The target is an exonuclease domain-containing protein from the Chryseobacterium group, possibly a single domain of it.

Target sequence: MDFCAIDFETATHERHSACELGICVVENSQIVSTKTWLIKPPSFPYFNQRNIDVHGILPNDVKDAPTFDEIWYEVQEMMYGNLMIAHNASFDAGVLRSCLDYYGMFKPNLNYLCSIQVAKNPGIIFLNMV

Starting nanobody, numbered sequentially along the chain: QVQLVESGGGLVQAGGSLRLSCAASGIFVFFFRMAWYRQDPGKQRALVARITSSGITNYDDSVKGRFTISRDNAKNTVHLQMNSLKPEDTAVYYCNAIRGKPKENYWGQGTQVTVSS

Predicted starting complex, target first:
Amino acid sequence: MDFCAIDFETATHERHSACELGICVVENSQIVSTKTWLIKPPSFPYFNQRNIDVHGILPNDVKDAPTFDEIWYEVQEMMYGNLMIAHNASFDAGVLRSCLDYYGMFKPNLNYLCSIQVAKNPGIIFLNMV
Amino acid sequence: QVQLVESGGGLVQAGGSLRLSCAASGIFVFFFRMAWYRQDPGKQRALVARITSSGITNYDDSVKGRFTISRDNAKNTVHLQMNSLKPEDTAVYYCNAIRGKPKENYWGQGTQVTVSS
Repeated sequence: MDFCAIDFETATHERHSACELGICVVENSQIVSTKTWLIKPPSFPYFNQRNIDVHGILPNDVKDAPTFDEIWYEVQEMMYGNLMIAHNASFDAGVLRSCLDYYGMFKPNLNYLCSIQVAKNPGIIFLNMV
Repeated sequence: QVQLVESGGGLVQAGGSLRLSCAASGIFVFFFRMAWYRQDPGKQRALVARITSSGITNYDDSVKGRFTISRDNAKNTVHLQMNSLKPEDTAVYYCNAIRGKPKENYWGQGTQVTVSS
């Protein structure tokens, strides 16, 4: 099974506060490519302690990181044409949409499947962002 | 279902080395903050080393320069290279995987490390 798995980490409760994005490309049930971006969120230097406690990313880790708009085209290249799977598709889709809105960027049509929904229901739930 | 299975523990002389491994199934370690904890009898588990999903590491002061945490995404494993071992490193070591959306926290069963003088 071939897909592209994604996951965002956020600095605050704000959906546009992405501080990390991970992408992993899976072919025949094997990871064949991985890429991680640290991201300087708009809230920098402010991070919620509860978020830090979960993901371990500190403000100092992202002080020199690019902003989301600076990484978006590289991210989009990895996502393009792939079946996208997210552990919590509503969260990750929401973060992506909010980041694109924050920077005034065009929102592409991406297909998502939620791994949580797949685990609870054997049927695959197809999520369209457009 | 998620499983974390530790291996590589055992008995070693002071000054020696061990390499602990944690094999994960049901998750991709790439997307988790992974950690090694230790537990002494009658105490709560204490952080030894952690690695974030982006590869940022953090160590307890007592093990800095001697222990190295690493992740192998292709094998879906996490490792703890333990060098210059001391008798006070004797403990049960646990692999931990955590993420926050939704909150997920998984533990392995532990592996015993014993360092003789």

All structures and binding effects described here were computed rather than measured.

## Variant 1: position 104

The swap p.Glu104Leu in the binder's CDR3 was expected to lower affinity for the target. Glu104 had only grazed target His87, yet with leucine the complex could not be placed reliably. So marginal a contact does not explain the loss, and the starting sequence remained the parent.

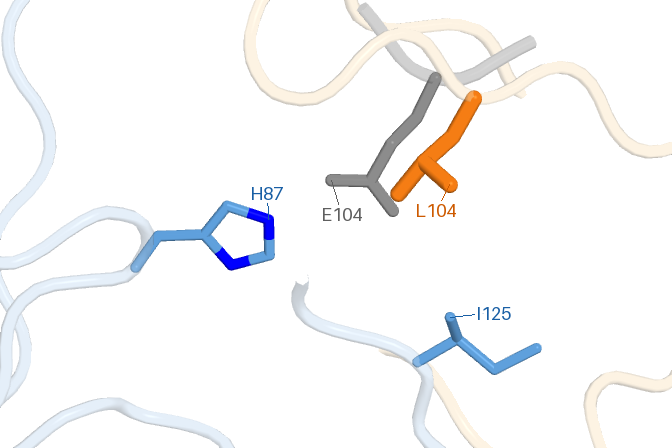
The p.Glu104Leu swap near target His87 and Ile125, with the old side chain gray, the new one orange and target residues blue. These views use one predicted model apiece and draw its polar contacts as dashes; the text counts only contacts that most of the models share.

## Variant 2: positions 28, 30 and 99

For p.Phe28His + p.Phe30Met + p.Arg99Phe versus the parent sequence, predicted binding strongly favored the parent. In CDR1, Phe28 had rested on target Val26 and Ile31, and Phe30 on target Gly22, Ile23, Cys24 and Thr34. CDR3's Arg99 had formed a salt bridge with target Asp7. The variant gave no dependable pose. It altered hydrophobic packing and removed a charge pair together, so no single swap could be blamed.

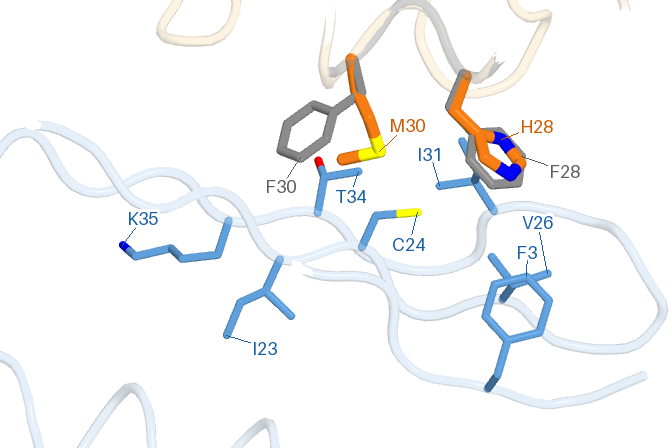
The p.Phe28His and p.Phe30Met swaps, laid onto the parent's pose, near target Cys24, Val26, Ile31 and Thr34.

## Variant 3: position 28

The p.Phe28Trp variant was predicted to bind better than the parent sequence. Tryptophan kept phenylalanine's contacts with target Val26 and Ile31 and also reached target Phe3 and Cys24. The larger ring probably covered more of this nonpolar strand surface. The swap was carried forward.

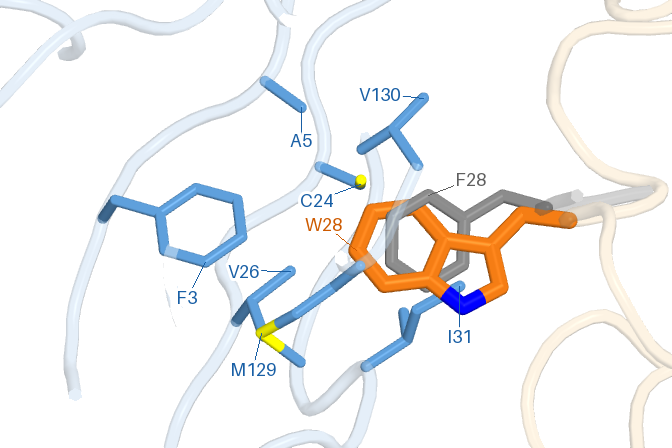
The p.Phe28Trp swap beside target Phe3, Cys24, Val26 and Ile31.

## Variant 4: position 101

Relative to the parent sequence, p.Lys101Glu seemed to leave modelled complex formation about unchanged. Either CDR3 side chain lay against target Phe91, although binder Phe31 lost touch with target Ile6. In this pose the contact apparently depended little on charge. The parent was retained.

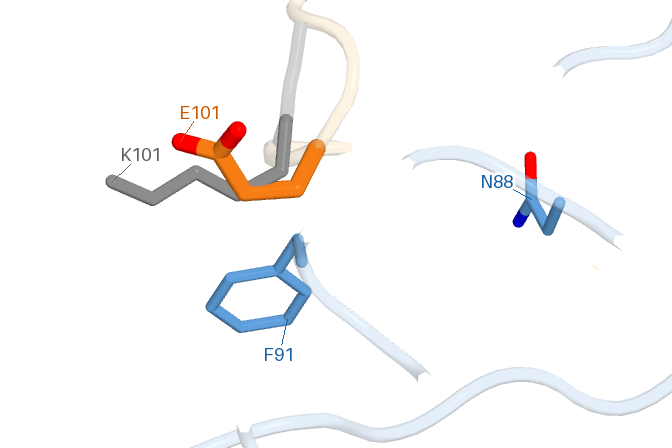
The p.Lys101Glu swap beside target Asn88 and Phe91.

## Variant 5: position 30

The swap p.Phe30Tyr was expected to lower affinity sharply. Binder Phe30 had lain across target Gly22, Ile23, Cys24, Thr34 and Thr36, whereas the tyrosine variant found no convincing placement. Since the only addition was a hydroxyl, I would infer a snug site with little room or hydrogen-bonding support for it. Phe30 stayed.

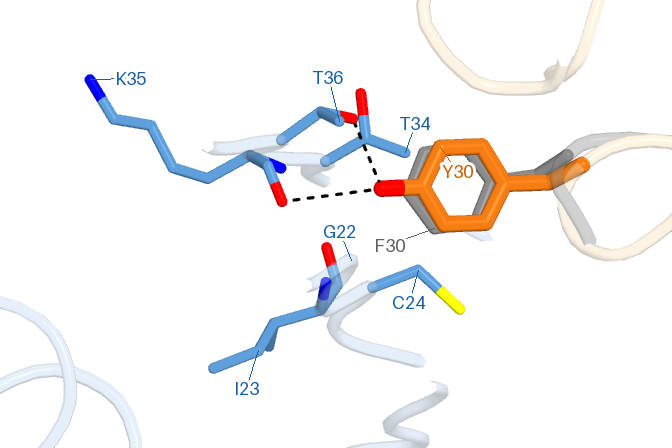
The p.Phe30Tyr swap against target Gly22, Ile23, Cys24, Thr34 and Thr36.

## Variant 6: position 56

Comparing p.Ile56Ser with the parent sequence gave the parent a large advantage in predicted binding. CDR2's Ile56 had nestled against target Leu38, Ile57 and Asp61, and with serine the pose became uncertain. A small polar side chain presumably could not replace the branched hydrocarbon against those aliphatic residues. The swap was dropped.

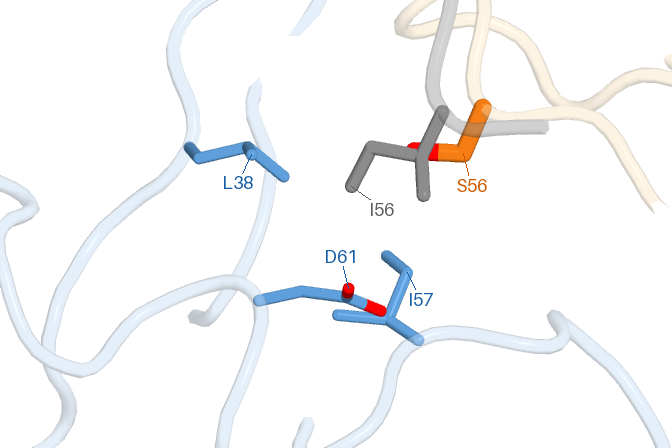
The p.Ile56Ser swap near target Leu38, Ile57 and Asp61.

## Variant 7: position 31

The p.Phe31Leu variant's predicted binding was judged far worse than the parent's. Binder Phe31, in CDR1, had covered target Ala5, Ile6, Asp7 and Cys24, while leucine yielded no reliable complex. Hydrophobicity alone seemed insufficient, perhaps because these strands needed a broad, flat ring. Phe31 was kept.

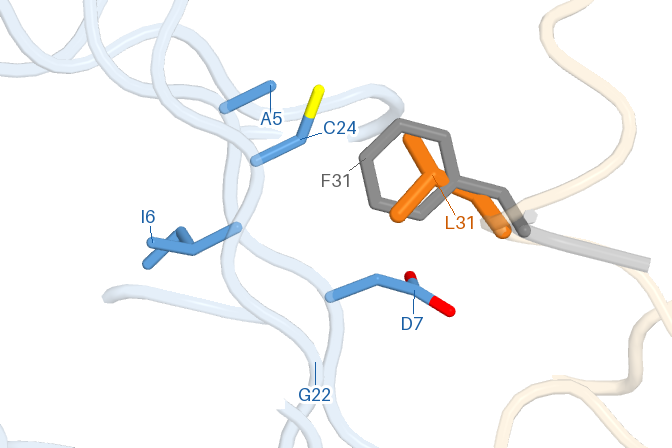
The p.Phe31Leu swap over target Ala5, Ile6, Asp7 and Cys24.

## Variant 8: positions 28 and 33

Relative to the parent sequence, p.Trp28Ile + p.Arg33Ile seemed to disfavor the modelled complex. These CDR1 swaps removed the ring spanning target Phe3, Cys24, Val26 and Ile31, along with the arginine that hydrogen-bonded to the backbone of target Asp53. No trustworthy pose emerged, and either loss could have contributed. Neither swap was adopted.

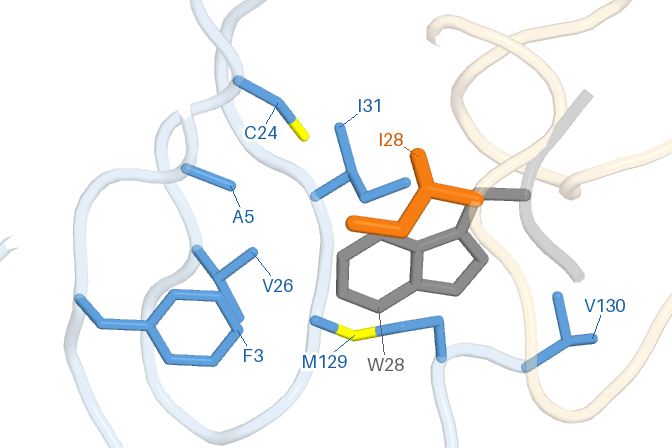
The p.Trp28Ile swap near target Phe3, Cys24, Val26 and Ile31.

## Variant 9: positions 28, 98 and 102

Together, p.Trp28Ile + p.Ile98Asn + p.Pro102Phe were expected to lower affinity. Of tryptophan's partners, Ile28 kept only target Cys24. In CDR3, Asn98 gave up a faint contact with target Val54, and Phe102 touched target His87 and Asn88 where proline had touched His87 and Ile116.

The pose shifted. Binder Lys101 gained salt bridges to target Asp7 and Asp92 and a hydrogen bond to the Phe8 backbone, while binder Arg33, Thr52 and Ile56 lost contacts with target Asp53, Gly56 and Leu38, respectively. The new polar bonds apparently did not offset the losses, and the parent stood.

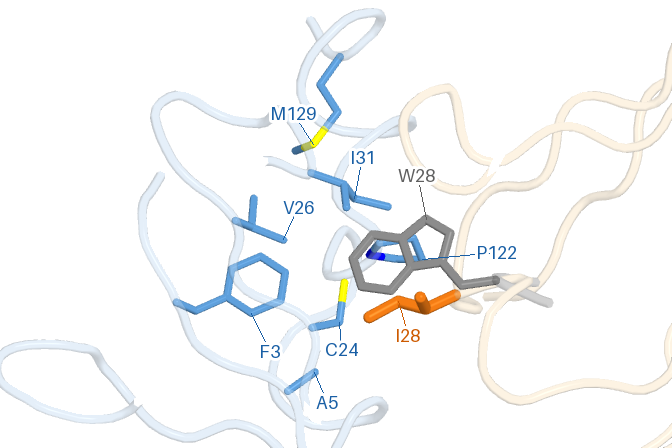
The p.Trp28Ile swap with target Phe3, Ala5, Cys24, Val26 and Ile31.

## Variant 10: position 53

For p.Ser53Arg versus the parent sequence, the advantage in predicted binding went to the variant. This CDR2 serine had hydrogen-bonded to target Glu20. Arginine formed salt bridges with target Asp7, Glu9 and Glu20, bonded to the Asp7 backbone, and lay along Gly22 and Thr36. Binder Ser54 gained a hydrogen bond to target Thr36, though binder Phe31 left target Ile6. A long, positive side chain seemed well matched to this acidic cluster, and Arg53 entered the parent.

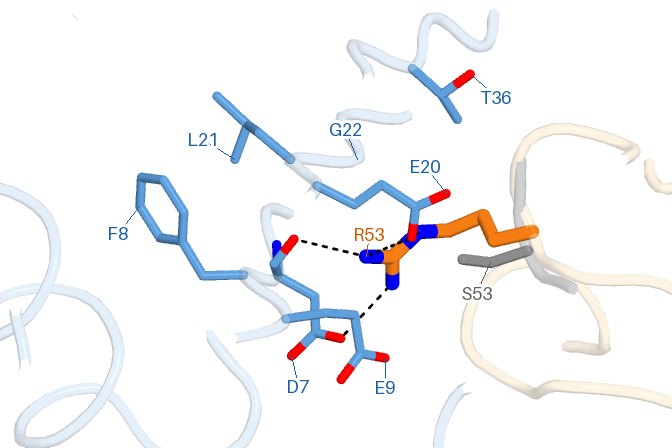
The p.Ser53Arg swap among target Asp7, Glu9, Glu20, Gly22 and Thr36.

## Variant 11: positions 29, 33 and 100

The p.Val29Ile + p.Arg33Ile + p.Gly100Lys variant was predicted to bind far worse than the parent sequence. Binder position 29 made no steady contact either way. Ile33 kept arginine's contact with target His55 but not its bond to the Asp53 backbone, and Lys100 leaned on target Val54, which glycine had only brushed.

Elsewhere, binder Arg53, Ser54 and Glu104 lost polar bonds to target Glu9, Thr36 and His87, respectively, while binder Ile56 gained target Ile57. The damage could not be assigned to one swap, and the set was discarded.

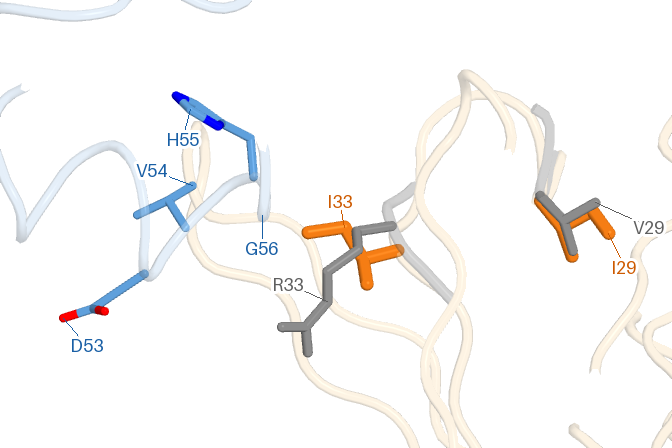
The p.Val29Ile and p.Arg33Ile swaps, shown with target Asp53, Val54, His55 and Gly56.

## Variant 12: position 53

Relative to the parent sequence, p.Arg53His seemed to disfavor the modelled complex strongly. Histidine touched target Glu9 and hydrogen-bonded to Glu20, but arginine's salt bridges were gone, as was binder Ser54's bond to target Thr36. Shorter and mostly neutral, histidine probably could not satisfy the clustered carboxylates. Arg53 stayed.

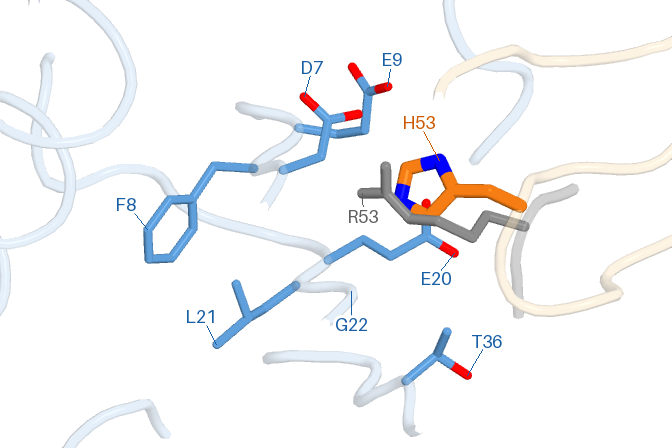
The p.Arg53His swap facing target Asp7, Glu9 and Glu20.

## Variant 13: position 33

On its own, p.Arg33Ile was expected to lower affinity. Isoleucine still touched target His55 but could not donate a side-chain hydrogen bond to the Asp53 backbone. Binder Arg53 also lost target Glu9, and binder Ser54 lost its bond to target Thr36. These polar losses plausibly mattered with nothing gained in return. The parent was unchanged.

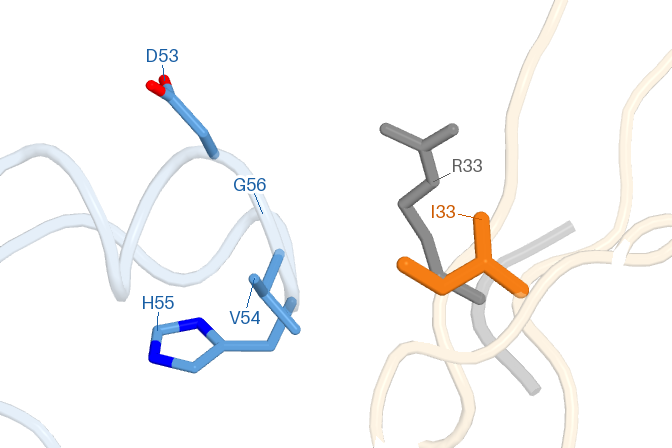
The p.Arg33Ile swap beside target Asp53 and His55.

## Variant 14: position 56

Setting p.Ile56Arg against the parent sequence gave the parent a wide lead in predicted binding. Arginine made a salt bridge to target Asp61 and a hydrogen bond to the target's Gly56 backbone, but gave up isoleucine's contact with Leu38. Binder Trp28 also lost target Val26 and Ile31, and binder Phe30 lost target Thr36. As with serine, the result suggested that nonpolar packing mattered most here, so Ile56 remained.

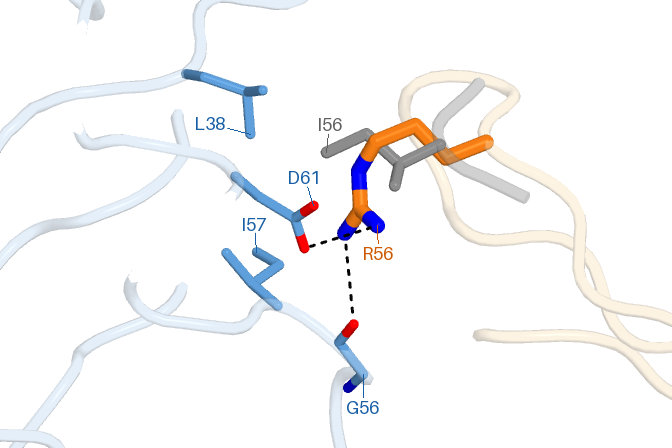
The p.Ile56Arg swap near target Leu38, Gly56, Ile57 and Asp61.

## Variant 15: positions 33, 58 and 102

The p.Arg33Ile + p.Asn58Lys + p.Pro102Asp variant's predicted binding was judged better than the parent's. Ile33 again kept target His55 and gave up the Asp53 bond. CDR2's Lys58 lost asparagine's glancing contact with target Gly56, and Asp102 merely skimmed target His87, which proline had brushed along with Asn88 and Ile116.

The gains lay elsewhere: binder Lys101 paired with target Asp7 and bonded to the Phe8 backbone, and binder Ile56 reached target Ile57. Binder Phe30 and Ser54 lost contacts with target Thr36, and binder Arg53 lost target Glu9. Because p.Arg33Ile alone had been unfavorable, one or both companion swaps presumably compensated, perhaps by repositioning CDR3. All three were carried forward.

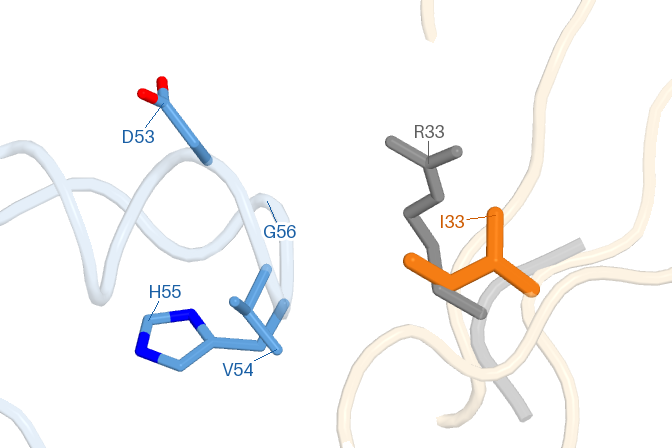
The p.Arg33Ile swap with target Asp53, Val54, His55 and Gly56.

## Variant 16: positions 30 and 52

Relative to the parent sequence, p.Phe30Leu + p.Thr52Phe seemed to disfavor the modelled complex heavily. Leu30 kept target Gly22 and Cys24 but lost Ile23 and Thr34. CDR2's Phe52 pressed on target His55 and Gly56, which threonine had barely reached.

Despite some new packing elsewhere, binder Arg53 slipped off target Gly22 and Thr36, and binder Ser54 lost a hydrogen bond to target Glu20. Reduced coverage at position 30 or crowding at 52 could have been responsible. Neither swap was kept.

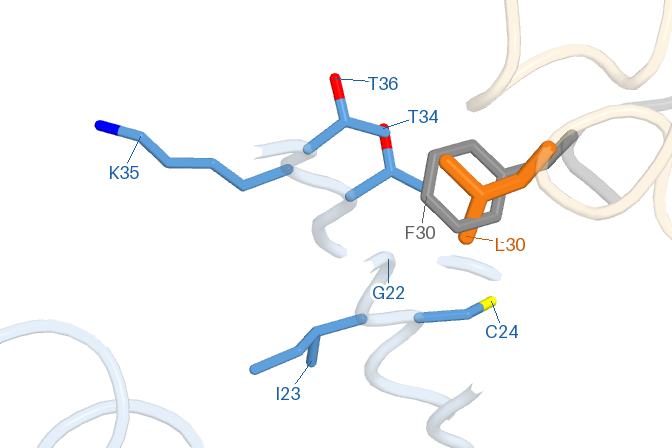
The p.Phe30Leu swap against target Gly22, Ile23, Cys24 and Thr34.

## Variant 17: positions 27 and 100

The pair p.Ile27Lys + p.Gly100Lys was expected to raise affinity. CDR1's Lys27 lay against target Ile31, where isoleucine had made no lasting contact. Lys100 replaced glycine's faint touch on target Val54 with a hydrogen bond to the Asp53 backbone, once the partner of binder Arg33.

The pose shifted, bringing binder Trp28, Phe30 and Phe31 onto target Ala5, Thr36 and Ile6, respectively. Binder Trp28 left target Ile31, Arg53 left target Gly22, and Ser54 lost its backbone bond to target Glu20. Neither lysine could be credited alone, and Lys100 had also appeared in an unfavorable set. Both were kept.

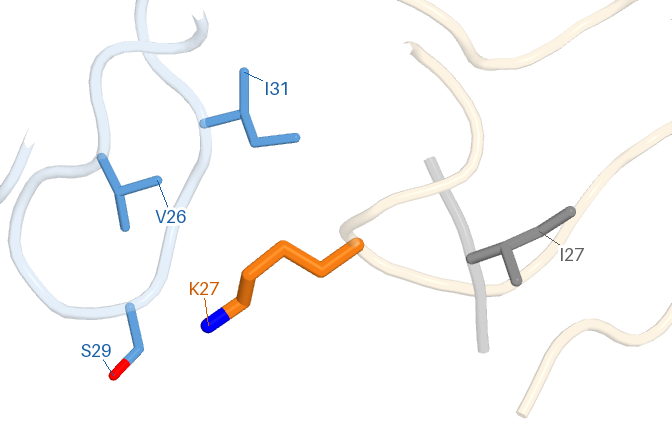
The p.Ile27Lys swap near target Val26, Ser29 and Ile31, with the old binder laid onto the new pose.

## What the predictions favor

Variant 17 was the best overall, with a confidently modelled interface and far better predicted binding than the start. It carried p.Ile27Lys + p.Phe28Trp + p.Arg33Ile + p.Ser53Arg + p.Asn58Lys + p.Gly100Lys + p.Pro102Asp.

Final sequence: QVQLVESGGGLVQAGGSLRLSCAASGKWVFFFIMAWYRQDPGKQRALVARITRSGITKYDDSVKGRFTISRDNAKNTVHLQMNSLKPEDTAVYYCNAIRKKDKENYWGQGTQVTVSS

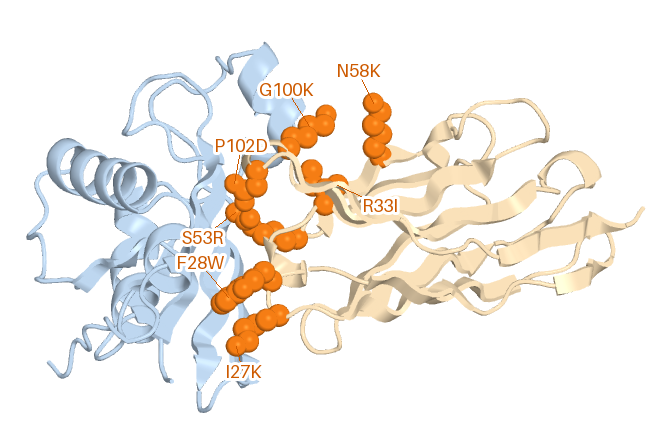
The final complex, with the target pale blue, the binder pale orange and side chains that differ from the start as orange spheres.

The predictions favored aromatic CDR1 side chains on the target's strands: Trp28 over target Phe3, Ala5 and Val26, Phe30 over target Gly22, Cys24, Thr34 and Thr36, and Phe31 over target Ala5 through Asp7 and Cys24. They also favored aliphatic binder Ile56 against target Leu38 and Ile57.

The target's acidic Asp7, Glu9 and Glu20 suited long, positive side chains, most clearly binder Arg53, joined by Arg99 and Lys101, with Ser54 hydrogen-bonding alongside. In the final model, binder Arg50 and Lys100 bonded to the target backbone at Gly56 and Asp53, and binder Asp102 to target His87.

In the binder, the predictions argued against tyrosine at 30, leucine at 31 or 104, histidine at 53, and serine or arginine at 56, even when arginine brought a new salt bridge. Isoleucine at 33 was unfavorable alone and was carried forward only alongside Lys58 and Asp102.